# Side-chain changes in a nanobody against an EthD domain-containing protein

Target, a bacterial EthD domain-containing protein: MSYAYLVIYEGRCENPDLFLDYYVSEHLPIVWTFPKIRRVEVHRNVESKNFFMMTRLTFATLEDLRAALESPQREKAKADMAKFPAFRGEVRRHTVEILDVVRKKL

Starting nanobody, numbered sequentially along its chain: QLQLVESGGGLVQAGGSLRLSCTASGSVYPMGWFRQGPGKEREFVAVIGWYSGGTYYVDSVKGRFTISRDNAKNTLYLQMNSLKSEDTAVYYCAAVNANLRRISEYWGKGTRVTVSS

Co-folded model of the target and the binder:
């Protein structure tokens, strides 16, 4: 059982490739400094309605997730949003439990 | 899909230096170093932004460790100077796969650094 923090970019991005280049190359390095973070996944919305991108940050426990959200590293990540290439919309945040009902084959 | 290859760990006396390397191939970009000491949780050590080259360090290594990147070799380095016993840990290289529609992290197997007093 694991927990995730979802960061959903609702709205439109004029240049999605430029945004993604910055996001992966500059923003994600900061996110990786979060205490006890296990996984970072970026999901692009292929239908481009309501949101264009979602990031999923995975932790082993809810306590680890909450501690990461209170961390100075998380504050650095929030501050870095001011450097994002043009994006018009809102950022939605959710805490979820991951219910793994399909085992990954090796 | 190719993996990360870490090297450069070993046994060193306090005050000494080591240089860690992490080489990746293809669409995997090494971007950071993490470590896990005996009985401790894994912590970030250093990361480097690909776009601007901005660097970030955990406070305990600032001024002693330097992260750098050779883009031609797709290799990430960690120069560790003035090593202390608390730097003893398994050091892991972290990377992303930027050629996929889904961006995922990758981890190396780690390289052990032991600092003796």
């Amino acid at each position: 059982m694991s927990y995730a923090y979802l960061v959903i970019y609702e709205g439109r991005c004029e240049n999605p490739d430029l945004f993604l280049d910055y996001y992966v190359s500059e923003h994600l390095p900061i996110v990786w400094t979060f205490p006890k973070i296990r996984r970072v996944e970026v999901h692009r919305n292929v239908e481009s309605k309501n949101f264009f991108m979602m990031t999923r940050l995975t932790f082993a426990t809810l306590e680890d997730l909450r501690a990461a959200l209170e961390s100075p590293q998380r504050e650095k990540a929030k501050a870095d949003m001011a450097k994002f290439p043009a994006f018009r919309g809102e950022v939605r945040r959710h805490t979820v439990e991951i219910l793994d009902v399909v085992r990954k084959k090796l | 899909q190719l993996q990360l290859v870490e090297s450069g760990g070993g046994l060193v006396q306090a005050g000494g230096s080591l240089r860690l390397s992490c080489t990746a191939s293809g669409s995997v970009y090494p971007m950071g170093w993490f470590r896990q000491g005996p009985g401790k949780e894994r912590e970030f050590v250093a990361v480097i932004g690909w776009y601007s080259g901005g660097t970030y360090y955990v406070d305990s290594v600032k001024g002693r460790f330097t992260i750098s990147r050779d883009n031609a070799k797709n290799t990430l380095y960690l120069q560790m100077n003035s090593l202390k016993s608390e730097d003893t840990a398994v050091y892991y290289c972290a990377a992303v796969n930027a050629n996929l529609r889904r961006i995922s992290e990758y981890w190396g197997k780690g390289t052990r650094v032991t600092v003796s007093s």

All structures and binding outcomes here were predicted by computation, and none was measured in an assay.

## 1. Phenylalanine in place of Pro30

The binder's Pro30 had no consistent contact with the target. Relative to the starting design, the phenylalanine mutant was predicted to bind far better, and it became the best design so far. The ring lay against the target's Val24, Leu28, Pro29 and Trp32, and covering this nonpolar patch likely drove the gain. The binder also shifted, its Tyr29 gaining a hydrogen bond to target Asp21 while its Trp50 lost backbone hydrogen bonds.

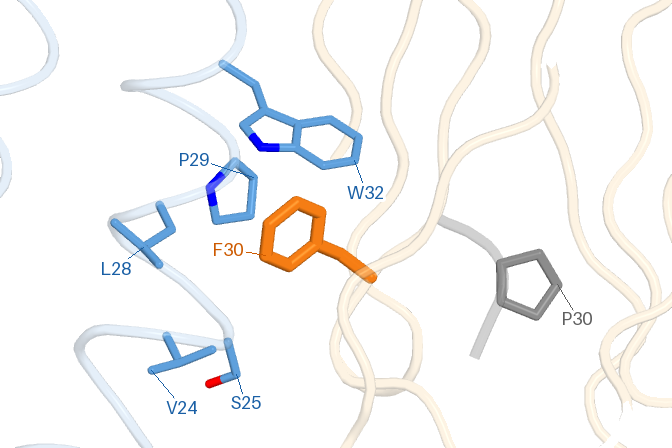
Phenylalanine (orange) in place of binder Pro30 (gray, overlaid on the new pose), with target Val24, Leu28, Pro29 and Trp32 in blue. Each close-up shows one of several predicted models, with close polar atoms joined by dashes; the description keeps to bonds found in a majority of the models.

## 2. Aspartate in place of Ala95

The binder's Ala95 only grazed target Trp32. In the aspartate mutant, predicted binding was greatly diminished, and alanine stayed. Asp95 found no lasting partner, and the binder moved, separating its Tyr29 and Phe30 from target Val24. A larger, charged group may have fitted poorly here.

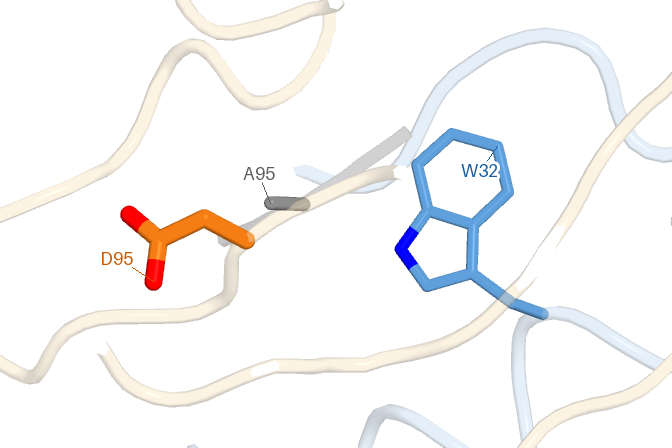
Aspartate in place of binder Ala95, with target Trp32.

## 3. Arginine in place of Tyr56

The binder's Tyr56 rested on target Ile30 and Thr33. The arginine mutant's affinity was estimated to be close to that of the best design so far, which kept its tyrosine. Arg56 touched the same two residues, suggesting that its long side chain could stand in for the ring.

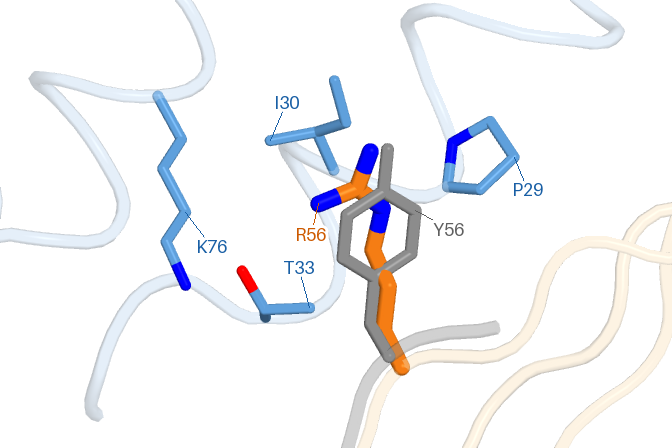
Arginine in place of binder Tyr56, with target Pro29, Ile30, Thr33 and Lys76.

## 4. Serine in place of Phe30

The binder's Phe30 covered target Val24, Leu28, Pro29 and Trp32. The prediction for serine was that binding went sharply down, so the change was dropped. Ser30 touched target Pro29 and hydrogen-bonded to the backbone of Val24 and Ser25. These polar contacts apparently could not make up for the lost nonpolar packing.

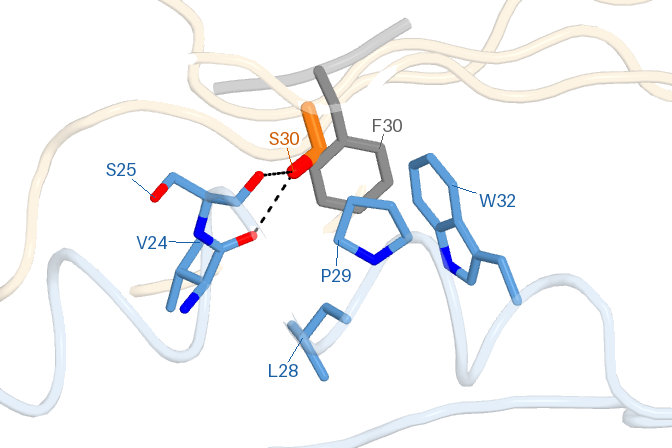
Serine in place of binder Phe30, with target Val24, Ser25, Pro29 and Trp32.

## 5. Proline in place of Val96

The binder's Val96 leaned on target Trp32. Relative to the best design so far, the proline mutant was predicted to bind worse and was set aside. Pro96 still met Trp32, but binder Leu100 left target Asp17 and Leu20, while binder Arg101 and Arg102 made new polar contacts. Proline restricts the backbone and may have reshaped the loop that followed it.

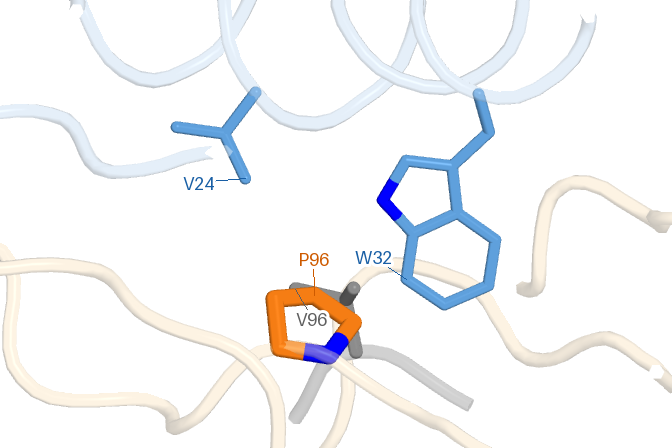
Proline in place of binder Val96, with target Val24 and Trp32.

## 6. Arginine in place of Gly49

The binder's Gly49 made no sustained contact with the target. With arginine there, predicted binding was enhanced, and the change was carried forward alongside Phe30. Arg49 lay against target Glu26 and Pro29, forming a salt bridge with Glu26 and a hydrogen bond to its backbone. Its reach and positive charge likely suited this acidic spot.

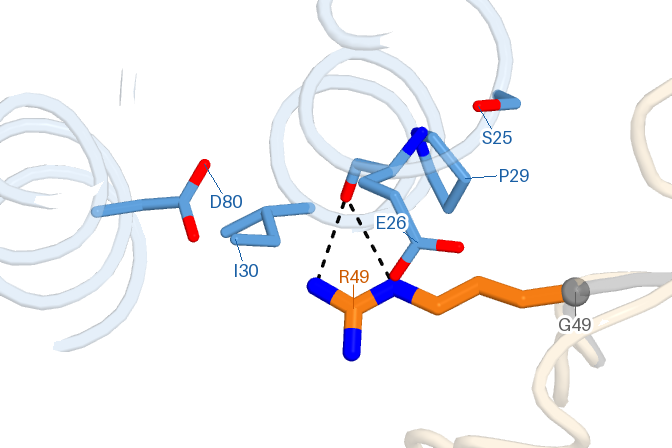
Arginine in place of binder Gly49, with target Glu26 and Pro29.

## 7. Histidine in place of Arg49

The binder's Arg49 paired with target Glu26 and touched Pro29. The histidine mutant's affinity was estimated to be far lower than that of the best design so far, so arginine remained. His49 touched both residues and hydrogen-bonded to Glu26, but the salt bridge disappeared, as did binder Ser52's hydrogen bond to that glutamate. Histidine, shorter and mostly uncharged at neutral pH, was presumably a poorer partner for the carboxylate.

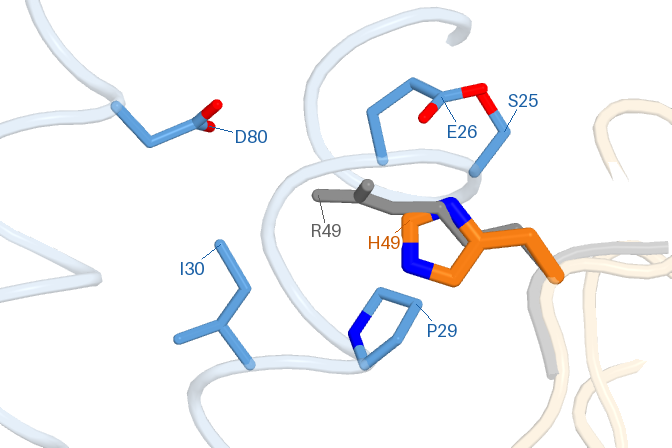
Histidine in place of binder Arg49, with target Glu26 and Pro29.

## 8. Aspartate in place of Leu100

The binder's Leu100 sat against target Asp17 and Leu20, and its backbone hydrogen-bonded to target Arg44. For aspartate, the prediction was that binding went down, and leucine was retained. Asp100 held none of these contacts. It offered less nonpolar surface to Leu20 and may have been repelled by Asp17.

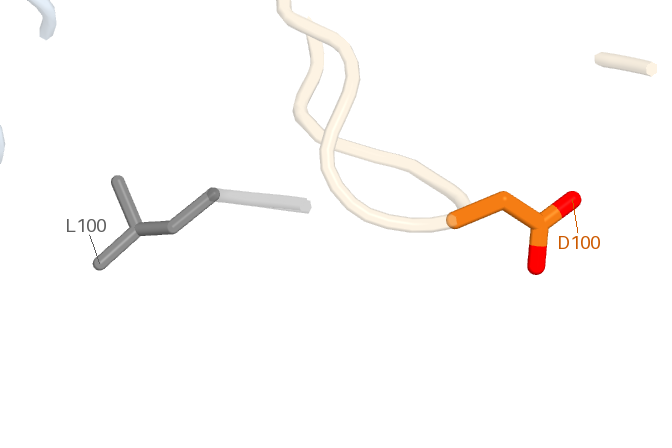
Aspartate in place of binder Leu100, with the earlier binder overlaid on the new pose and no target residue near enough to draw.

## 9. Valine in place of Phe30

The binder's Phe30 spanned target Val24, Leu28, Pro29 and Trp32. Relative to the best design so far, the valine mutant was expected to bind far worse and was discarded. Val30 reached only Pro29 and Trp32 of the four, suggesting that this position needed size as well as nonpolar character.

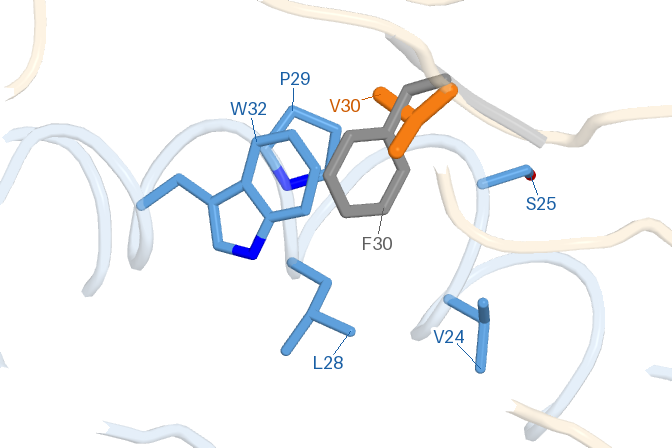
Valine in place of binder Phe30, with target Val24, Leu28, Pro29 and Trp32.

## 10. Lysine in place of Tyr29

The binder's Tyr29 touched target Asp21, Val24 and Ser25, with a hydrogen bond to Asp21. In the lysine mutant, predicted binding was about preserved, and tyrosine stayed. Lys29 formed a salt bridge with Asp21 and still lay along Val24 and Ser25. One polar link seemingly substituted for another.

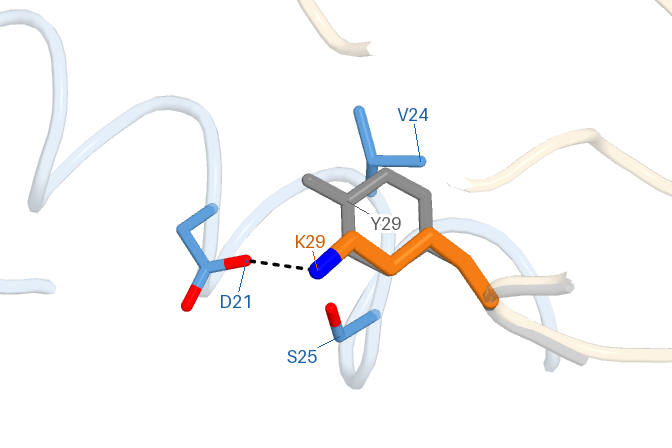
Lysine in place of binder Tyr29, with target Asp21, Val24 and Ser25.

## 11. Proline in place of Tyr29

This change replaced the same binder tyrosine, which contacted target Asp21, Val24 and Ser25. The proline mutant's affinity was estimated to be far below that of the best design so far, and it was not kept. The proline made no stable target contact, and binder Leu100 lost its hold on target Asp17 and Arg44. Proline likely lacked the reach and hydrogen-bond donor that tyrosine and lysine both supplied.

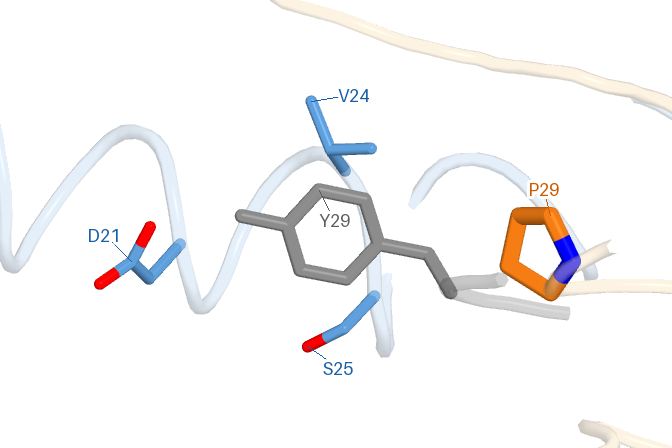
Proline in place of binder Tyr29, with target Asp21, Val24 and Ser25.

## 12. Isoleucine in place of Phe30

The ring of binder Phe30 met target Val24, Leu28, Pro29 and Trp32. The computed verdict on isoleucine was that binding fell, so phenylalanine remained. The isoleucine kept three of those partners but exchanged Val24 for Ser25. Its penalty was milder than valine's or serine's, consistent with fuller coverage of the patch being favorable.

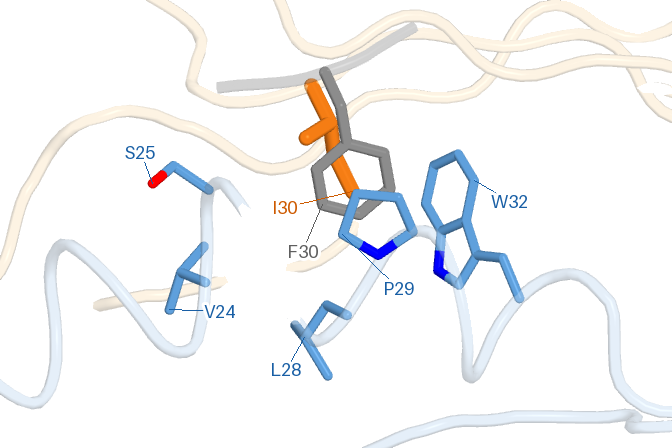
Isoleucine in place of binder Phe30, with target Val24, Ser25, Leu28, Pro29 and Trp32.

## 13. Tryptophan in place of Val47

The binder's Val47 nestled against target Pro29 and Trp32. Relative to the best design so far, the tryptophan mutant was predicted to bind far worse and was dropped. Trp47 touched target Pro29 and Thr33 and hydrogen-bonded to the Pro29 backbone, but no longer met Trp32. Binder Ser52 also lost its bond to target Glu26. The bulky ring may have disturbed a close fit.

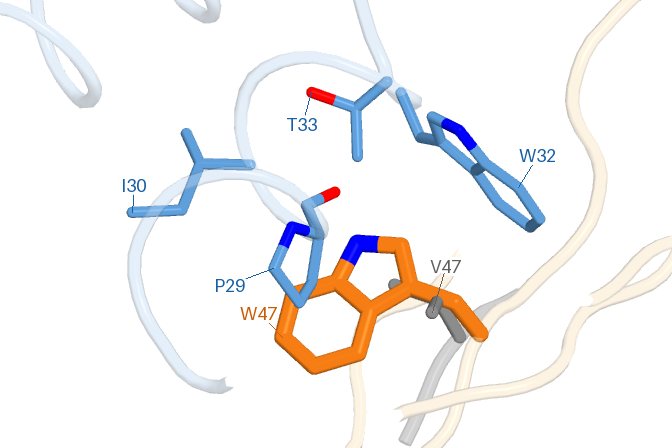
Tryptophan in place of binder Val47, with target Pro29, Trp32 and Thr33.

## 14. Leucine in place of Ala95

The binder's Ala95 made only glancing contact with target Trp32. With leucine there, predicted binding was greatly diminished, and alanine stayed. The mutant could not be placed reliably on the target, so its contacts offered no explanation. Since both aspartate and leucine fared badly, the position probably had little room for a larger side chain.

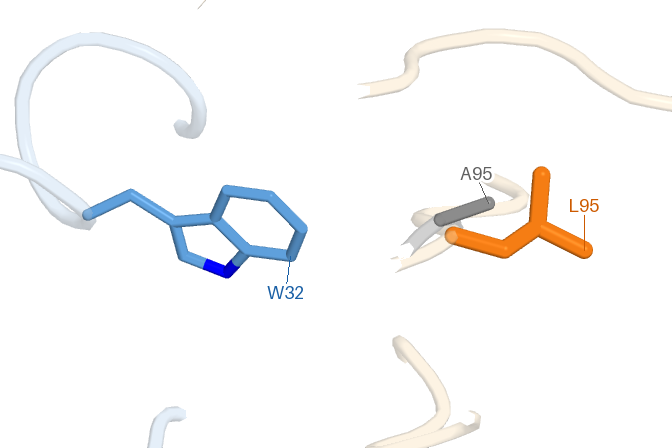
Leucine in place of binder Ala95, overlaid on the earlier design's pose, with target Trp32.

## 15. Phenylalanine in place of Val96

The binder's Val96 touched only Trp32 on the target. The phenylalanine mutant's affinity was estimated to be higher than that of the best design so far, and the change joined Phe30 and Arg49. Phe96 kept Trp32 and also reached target Val24, Leu28 and Val40. It likely buried more of the nonpolar patch that binder Phe30 already partly covered.

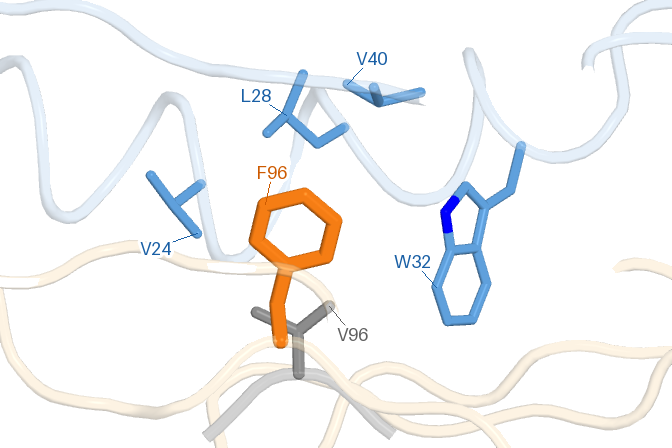
Phenylalanine in place of binder Val96, with target Val24, Leu28, Trp32 and Val40.

## 16. Isoleucine in place of Val47

The binder's Val47 still sat against target Pro29 and Trp32. For isoleucine, the prediction was that binding went sharply down, so valine was kept. Ile47 touched the same two residues, so its own contacts did not explain the drop. Elsewhere, binder Phe44 left target Trp32 and binder Arg42 lost a hydrogen bond to the backbone of target Arg38, hinting that even one extra carbon strained the fit.

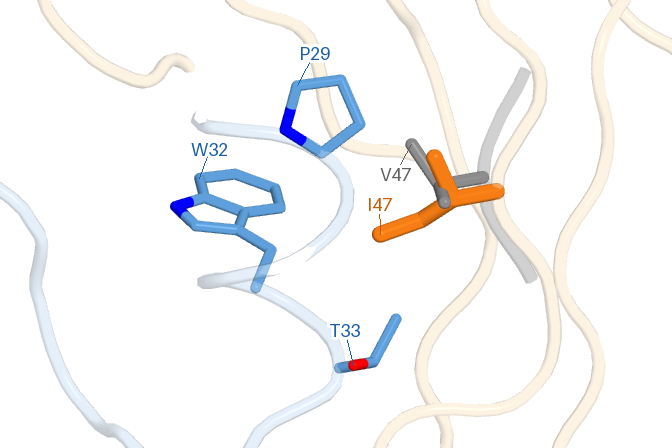
Isoleucine in place of binder Val47, with target Pro29, Trp32 and Thr33.

## What the predictions favored

The best design overall carried phenylalanine in place of Pro30, arginine in place of Gly49 and phenylalanine in place of Val96. It was predicted to bind far better than the starting design, with a confidently modelled interface.

Its sequence: QLQLVESGGGLVQAGGSLRLSCTASGSVYFMGWFRQGPGKEREFVAVIRWYSGGTYYVDSVKGRFTISRDNAKNTLYLQMNSLKSEDTAVYYCAAFNANLRRISEYWGKGTRVTVSS

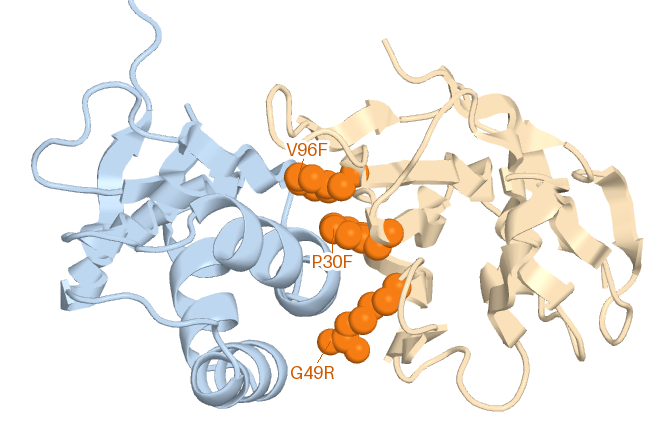
The final complex, with the target pale blue, the binder pale orange and the side chains that differ from the start as orange spheres.

The predictions favored large aromatic side chains at binder positions 30 and 96, covering the target's nonpolar patch around Val24, Leu28 and Trp32. Beside that patch, they favored long side chains able to engage acidic residues: arginine at 49 for target Glu26, and tyrosine or lysine at 29 for target Asp21. Leucine suited binder position 100, next to target Leu20, while position 56 accepted tyrosine or arginine.

On the binder, the predictions disfavored smaller residues at 30, histidine at 49, aspartate at 100 and proline at 29 or 96. Val47 and Ala95 were best left small, since every larger replacement tried was predicted to weaken binding greatly.